Editing a helical minibinder against a DUF2487 family protein

The target was a DUF2487 family protein from Ignavibacteriota, or possibly one domain of it. Its binding site centered on a strand, the N-terminal loop and nearby helical residues.

Target sequence: MFEYPQTPLWKKLGIKEESVLMLVNPPENFIIDLGELPVGVSIQDNNAEFYDIAILFVENLDQLYEQFPSLTALIKPKNRLWVAWYKQSANIPTDVKFEKVQPLGLAEGLTDNKICALNNIWTALQFVIPVAKRKNYR

Starting binder, 65 residues: MLTEEEREILYKFYENELDKEQDKSYDRYQKSGSPEDYAAWIYAMDLLFDIYANFDAFLEVIKSQ

A model of the two together, with the target as the first chain:
Amino acid sequence: MFEYPQTPLWKKLGIKEESVLMLVNPPENFIIDLGELPVGVSIQDNNAEFYDIAILFVENLDQLYEQFPSLTALIKPKNRLWVAWYKQSANIPTDVKFEKVQPLGLAEGLTDNKICALNNIWTALQFVIPVAKRKNYR
Amino acid sequence: MLTEEEREILYKFYENELDKEQDKSYDRYQKSGSPEDYAAWIYAMDLLFDIYANFDAFLEVIKSQ
Repeated sequence: MFEYPQTPLWKKLGIKEESVLMLVNPPENFIIDLGELPVGVSIQDNNAEFYDIAILFVENLDQLYEQFPSLTALIKPKNRLWVAWYKQSANIPTDVKFEKVQPLGLAEGLTDNKICALNNIWTALQFVIPVAKRKNYR
Repeated sequence: MLTEEEREILYKFYENELDKEQDKSYDRYQKSGSPEDYAAWIYAMDLLFDIYANFDAFLEVIKSQ
């Protein structure tokens, strides 16, 4: 039977050659889900002071509220900030849902421009600086 | 009615095509600012949200159209 070709996850996330990828609270084996990364991608934790793409995995609202502000403080033009939470269909207890995540990004002046499944367990929402505001950043 | 294999093929097809449309429609809206491009972007994003939340429910909606 014909299988439809899939865009690799790293591409859906906006990862490119030489990207700095910051992973905060990543699940075990998440690197496998990303697939074969482009040349020069480096993976950092939240001790880094820069990212091209960040993914914040949150199991509960305490993690979201504690860690999201430091990532928005670092965001620069063309950066992509993903927040990942458990899918409802995963049946894993959590108090994180879209209606808790979206307003935090909007309150920081970001726009939620893309939704993506990371795997069968995690859904993620991407925040970016709106194009109209990017001239105000250096 | 659908086999697991057929369901997986449909999921991959719709998810991948809507992911591409999500990117394209966002880019168009950023350039045009038009209500039509905004609506296309929001529609693609909402459909993907539905697919990720409950694919079987998504299929029922498609069948009703």

All structures and effects on binding described here were computed rather than measured, and may be mistaken.

At the start, the binder's first helix lay against target Tyr4 and Gln6 and formed salt bridges from Glu15 to target Lys12 and from Asp19 and Asp23 to target Lys114. Its second helix gathered Met45, Leu48, Phe49 and Tyr52 around Ile115 of the target strand. Each mutant was made from, and compared with, the best design so far, called the working design.

The first mutant, I9N/K12Y, was expected to reduce affinity. Binder position 9 only grazed target Phe2 with either side chain, and Tyr12 rested on target Gln6 as the lysine had. The cost may have been indirect, since binder Asn16 lost its packing against Gln6 and its hydrogen bond to the backbone of target Thr7.

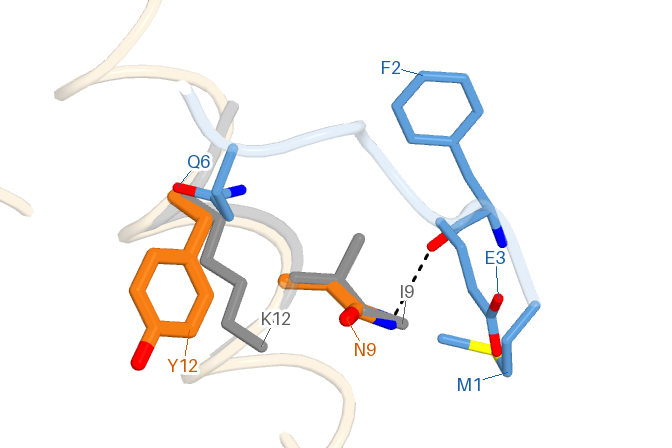
K12Y and I9N near target Met1, Phe2, Glu3 and Gln6, with old side chains gray, new ones orange and target residues blue. Throughout, dashed lines are the polar contacts of just the one model drawn; some don't hold up in repeat predictions, and the text doesn't count them.

Y26W/A53D came out far ahead in the prediction. On the first helix, the larger ring of Trp26 kept the tyrosine's contact with target Asn113 and reached Thr111. On the second, where Ala53 had merely brushed target Ser89, Asp53 packed against Gln88 and hydrogen bonded to its backbone. Binder Trp41 also gained contact with target Asp112. Either edit could have driven the gain, and both entered the working design.

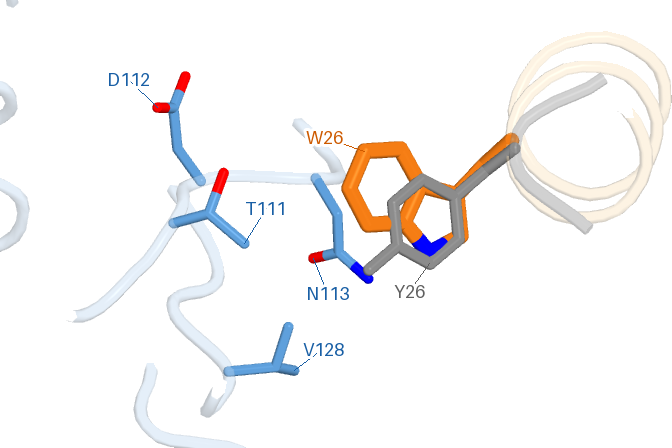
Y26W beside target Thr111, Asp112, Asn113 and Val128.

K12P/D23S was computed to be strongly unfavorable, and the binder could not be placed reliably. Binder Lys12 had contacted target Gln6, and Asp23 had paired with target Lys114. Proline tends to disrupt a helix and serine cannot form a salt bridge, so both were plausible causes.

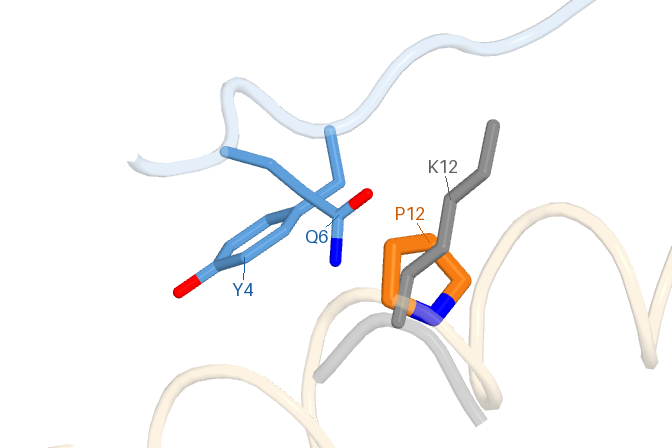
K12P near target Tyr4 and Gln6.

The prediction put Q22I/M45V far behind, again without a dependable bound structure. Binder Gln22 had lain against target Lys114 and hydrogen bonded to the backbone of Ile115, which binder Met45 also touched. An isoleucine side chain cannot make that bond, and valine has less reach than methionine. Both are also beta-branched, which may have weakened the helices.

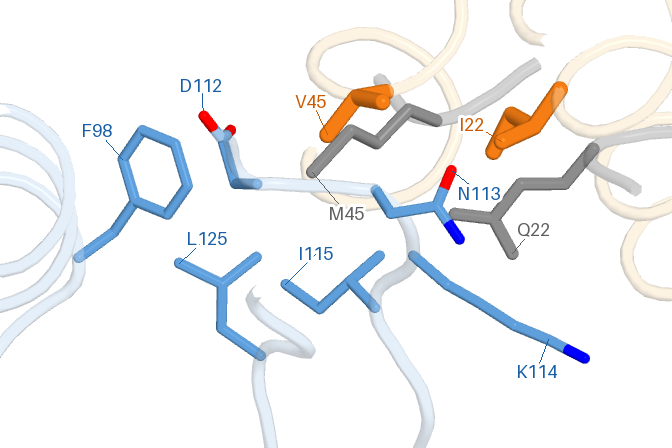
M45V and Q22I around target Phe98, Lys114 and Ile115.

K24D/D46S left predicted affinity essentially unchanged. Neither binder position held a consistent contact with the target before or after, which probably explained the tolerance. Binder Leu48 settled against target Ile115, but the edits were not kept.

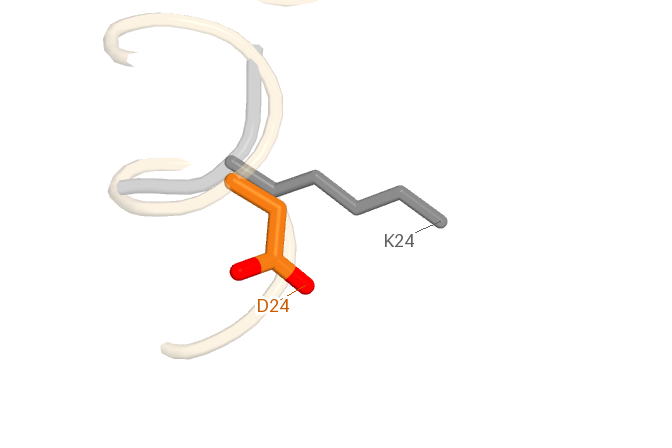
K24D on the binder, with no target residue near enough to be drawn.

With L48V/F49Q, affinity was expected to fall. Val48 packed against target Ile115, which the leucine only skimmed in the working design, and Gln49 kept the phenylalanine's partners, target Phe98 and Ile115. However, binder Met45 shifted from Ile115 toward Asn113 and Lys114, and Trp41 lost target Asp112. A flexible amide may have suited this nonpolar patch less than a ring, though that edit was not tested alone.

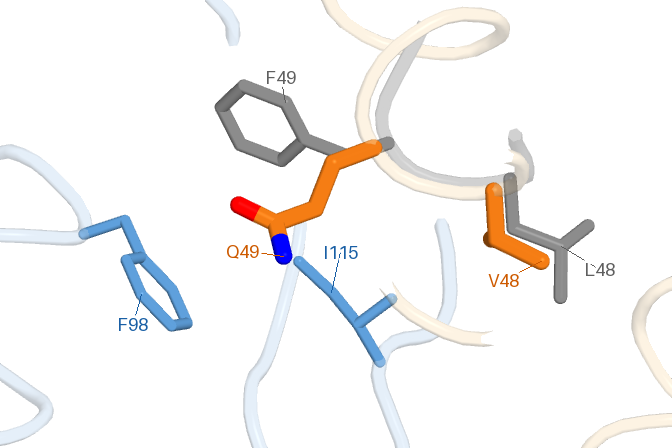
F49Q and L48V beside target Phe98 and Ile115.

The mutant K12R/D53L came out behind in the prediction. Arg12 preserved the lysine's contacts with target Gln6. Leu53 still touched target Gln88 but could not hydrogen bond to its backbone, and binder Trp41 lost target Asp112. These losses may have outweighed a new hydrogen bond from binder Tyr52 to the backbone of target Ala117.

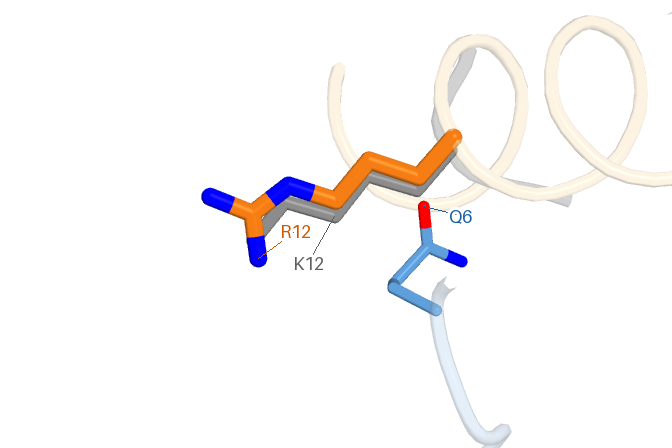
K12R next to target Gln6.

M45L/D53S was computed to be unfavorable. Leu45 met target Ile115 as methionine had, whereas Ser53 gave up the aspartate's hydrogen bond and packing, scarcely reaching target Gln88 and Ser89. The contacts suggested position 53 as the likelier source of the loss.

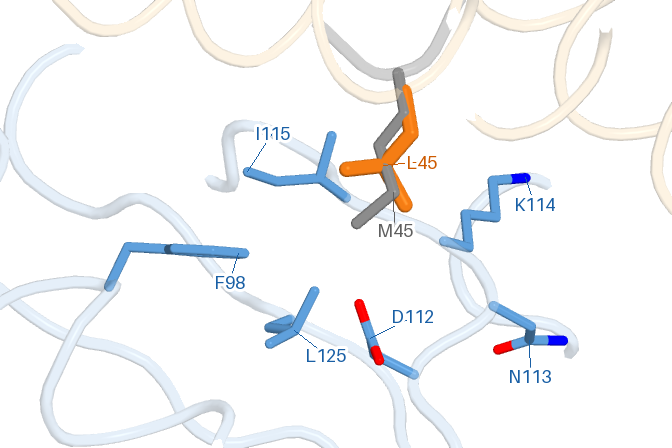
M45L among target Phe98, Asp112, Ile115 and Leu125.

E15Y/Y52R was expected to reduce affinity greatly and yielded no trustworthy complex. It removed both the charge that paired binder Glu15 with target Lys12 and the ring that lay across target Ile115, Cys116 and Ala117. Either loss might have unseated the binder.

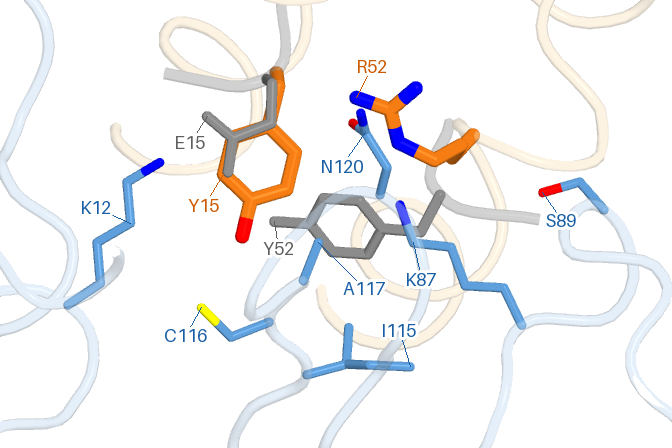
Y52R and E15Y laid onto the earlier design's pose, near target Lys12, Ile115, Cys116 and Ala117.

Q30E/F49H was expected to enhance affinity and became the working design. His49 kept a ring against target Phe98 and Ile115, while binder Met45 gained Phe98 and Leu48 closed on Ile115. Glu30 grazed target Val131, as glutamine had, and now Arg134 too. Better packing or a loose attraction to that arginine might explain the gain, which came even though binder Asn16 lost its contacts with target Gln6 and Thr7.

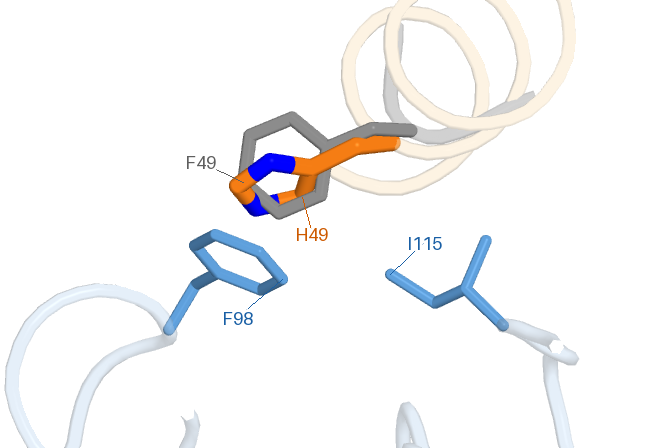
F49H beside target Phe98 and Ile115.

K12R/D23Q fell far behind in the prediction. Arg12 still touched target Gln6 but lacked the salt bridge to Glu3 that the lysine made in the current working design. Gln23 hardly reached target Lys114, and binder Asp19 also lost its bridge to that lysine and its packing on target Lys12. The loss of these charge pairs probably outweighed new hydrogen bonding between binder Asp53 and target Ser89.

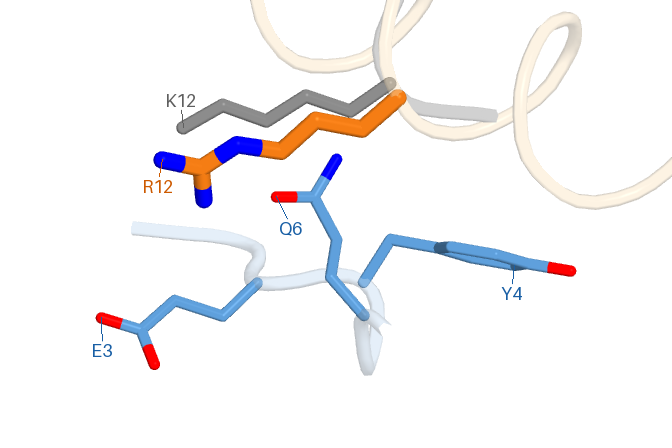
K12R near target Glu3, Tyr4 and Gln6.

F13Y/M45K was computed to be about neutral and was not carried forward. Tyr13 rested on target Tyr4 as phenylalanine had. Lys45 gave up target Phe98 but kept Ile115, reached Asn113 and formed a salt bridge with Asp112, its long chain perhaps standing in for methionine. Binder Asn16 regained target Gln6 and Thr7, yet the extra contacts brought no clear benefit.

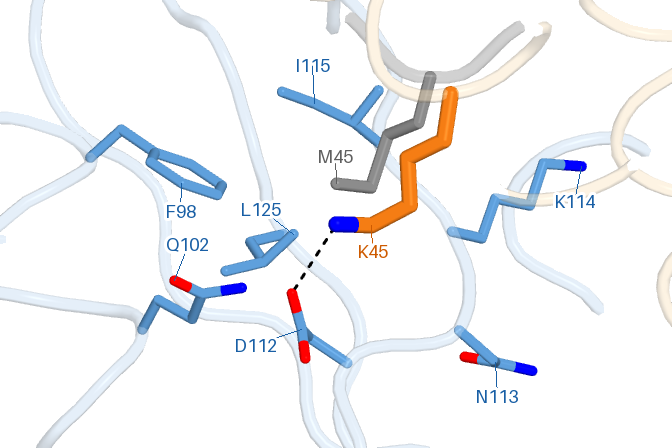
M45K among target Phe98, Asp112, Asn113 and Ile115.

Predicted affinity also held level for F13M/E17M, so the working design stayed. Met13 took over the packing against target Tyr4, while Met17 lost the glutamate's hydrogen bond to it and found no stable partner. That bond appeared dispensable, unless the other edit compensated.

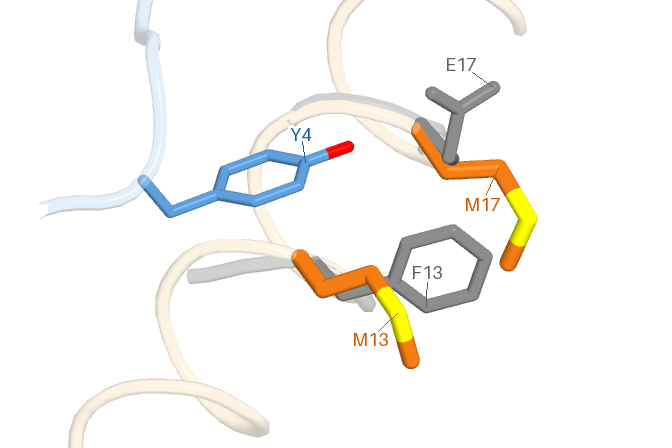
F13M and E17M beside target Tyr4.

For E5H/D53P, the computed effect was strongly unfavorable. His5 kept the glutamate's contact with target Met1, but Pro53 left Gln88 and only brushed Ser89. Neighboring binder Tyr52 lost target Ile115, suggesting that proline disturbed the second helix.

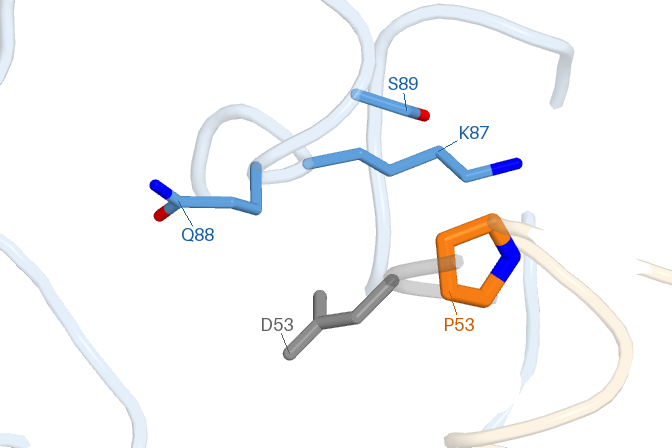
D53P near target Lys87, Gln88 and Ser89.

E17F/D19Y was expected to reduce affinity sharply. Phe17 lost the hydrogen bond to target Tyr4. Tyr19 stayed against target Lys12 and hydrogen bonded to its backbone, but the salt bridge to Lys114 was gone. Because replacing Glu17 had been tolerated earlier, the lost charge at position 19 seemed the likelier cause.

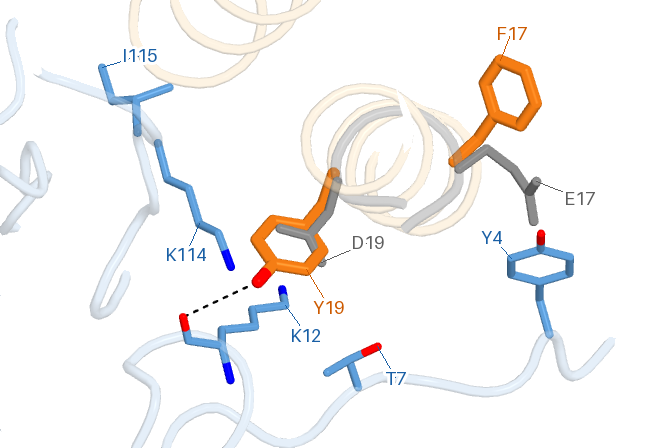
D19Y and E17F near target Tyr4, Lys12 and Lys114.

E15L/D53E came out far behind in the prediction. Leu15 lost the salt bridge to target Lys12 and made no lasting contact. Glu53 kept target Gln88, added Lys87 and hydrogen bonded to the backbones of Gln88 and Ser89, while binder Asn16 recovered target Gln6 and Thr7. This pointed to the missing salt bridge, although a cost from the longer acid could not be excluded.

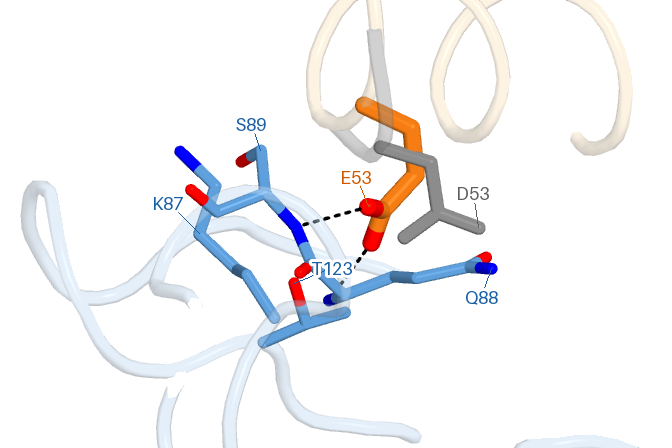
D53E near target Lys87, Gln88, Ser89 and Thr123.

The best design overall carried Y26W/Q30E/F49H/A53D. It came out far ahead of the start in the prediction, with a confidently modelled interface.

Final sequence: MLTEEEREILYKFYENELDKEQDKSWDRYEKSGSPEDYAAWIYAMDLLHDIYDNFDAFLEVIKSQ

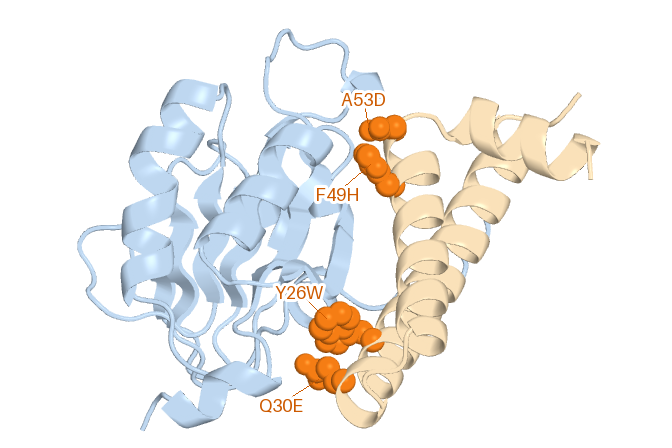
The whole final complex, with the target pale blue, the binder pale orange and side chains that differ from the start as orange spheres.

Against this target, the predictions favored acids at binder positions 15, 19 and 23, facing target Lys12 and Lys114. Every mutant that removed one fell far behind, though always alongside another edit. Along the target strand, they favored Gln22 and Trp41 for hydrogen bonds to the backbone, a broad ring at 26 over Thr111 and Asn113, and a cluster around Ile115 made of a long side chain at 45, leucine at 48 and rings at 49 and 52. Aspartate was preferred at 53, beside target Gln88, and lysine at binder position 12, as every mutant replacing either lost ground. Trp26 with Asp53, and Glu30 with His49, were supported only as pairs.

Binder positions 13, 17, 24 and 46 tolerated some change. The predictions argued against proline in either helix, beta-branched residues at 22 and 45 together, and giving up a salt bridge to the target's lysines in exchange for extra contacts elsewhere.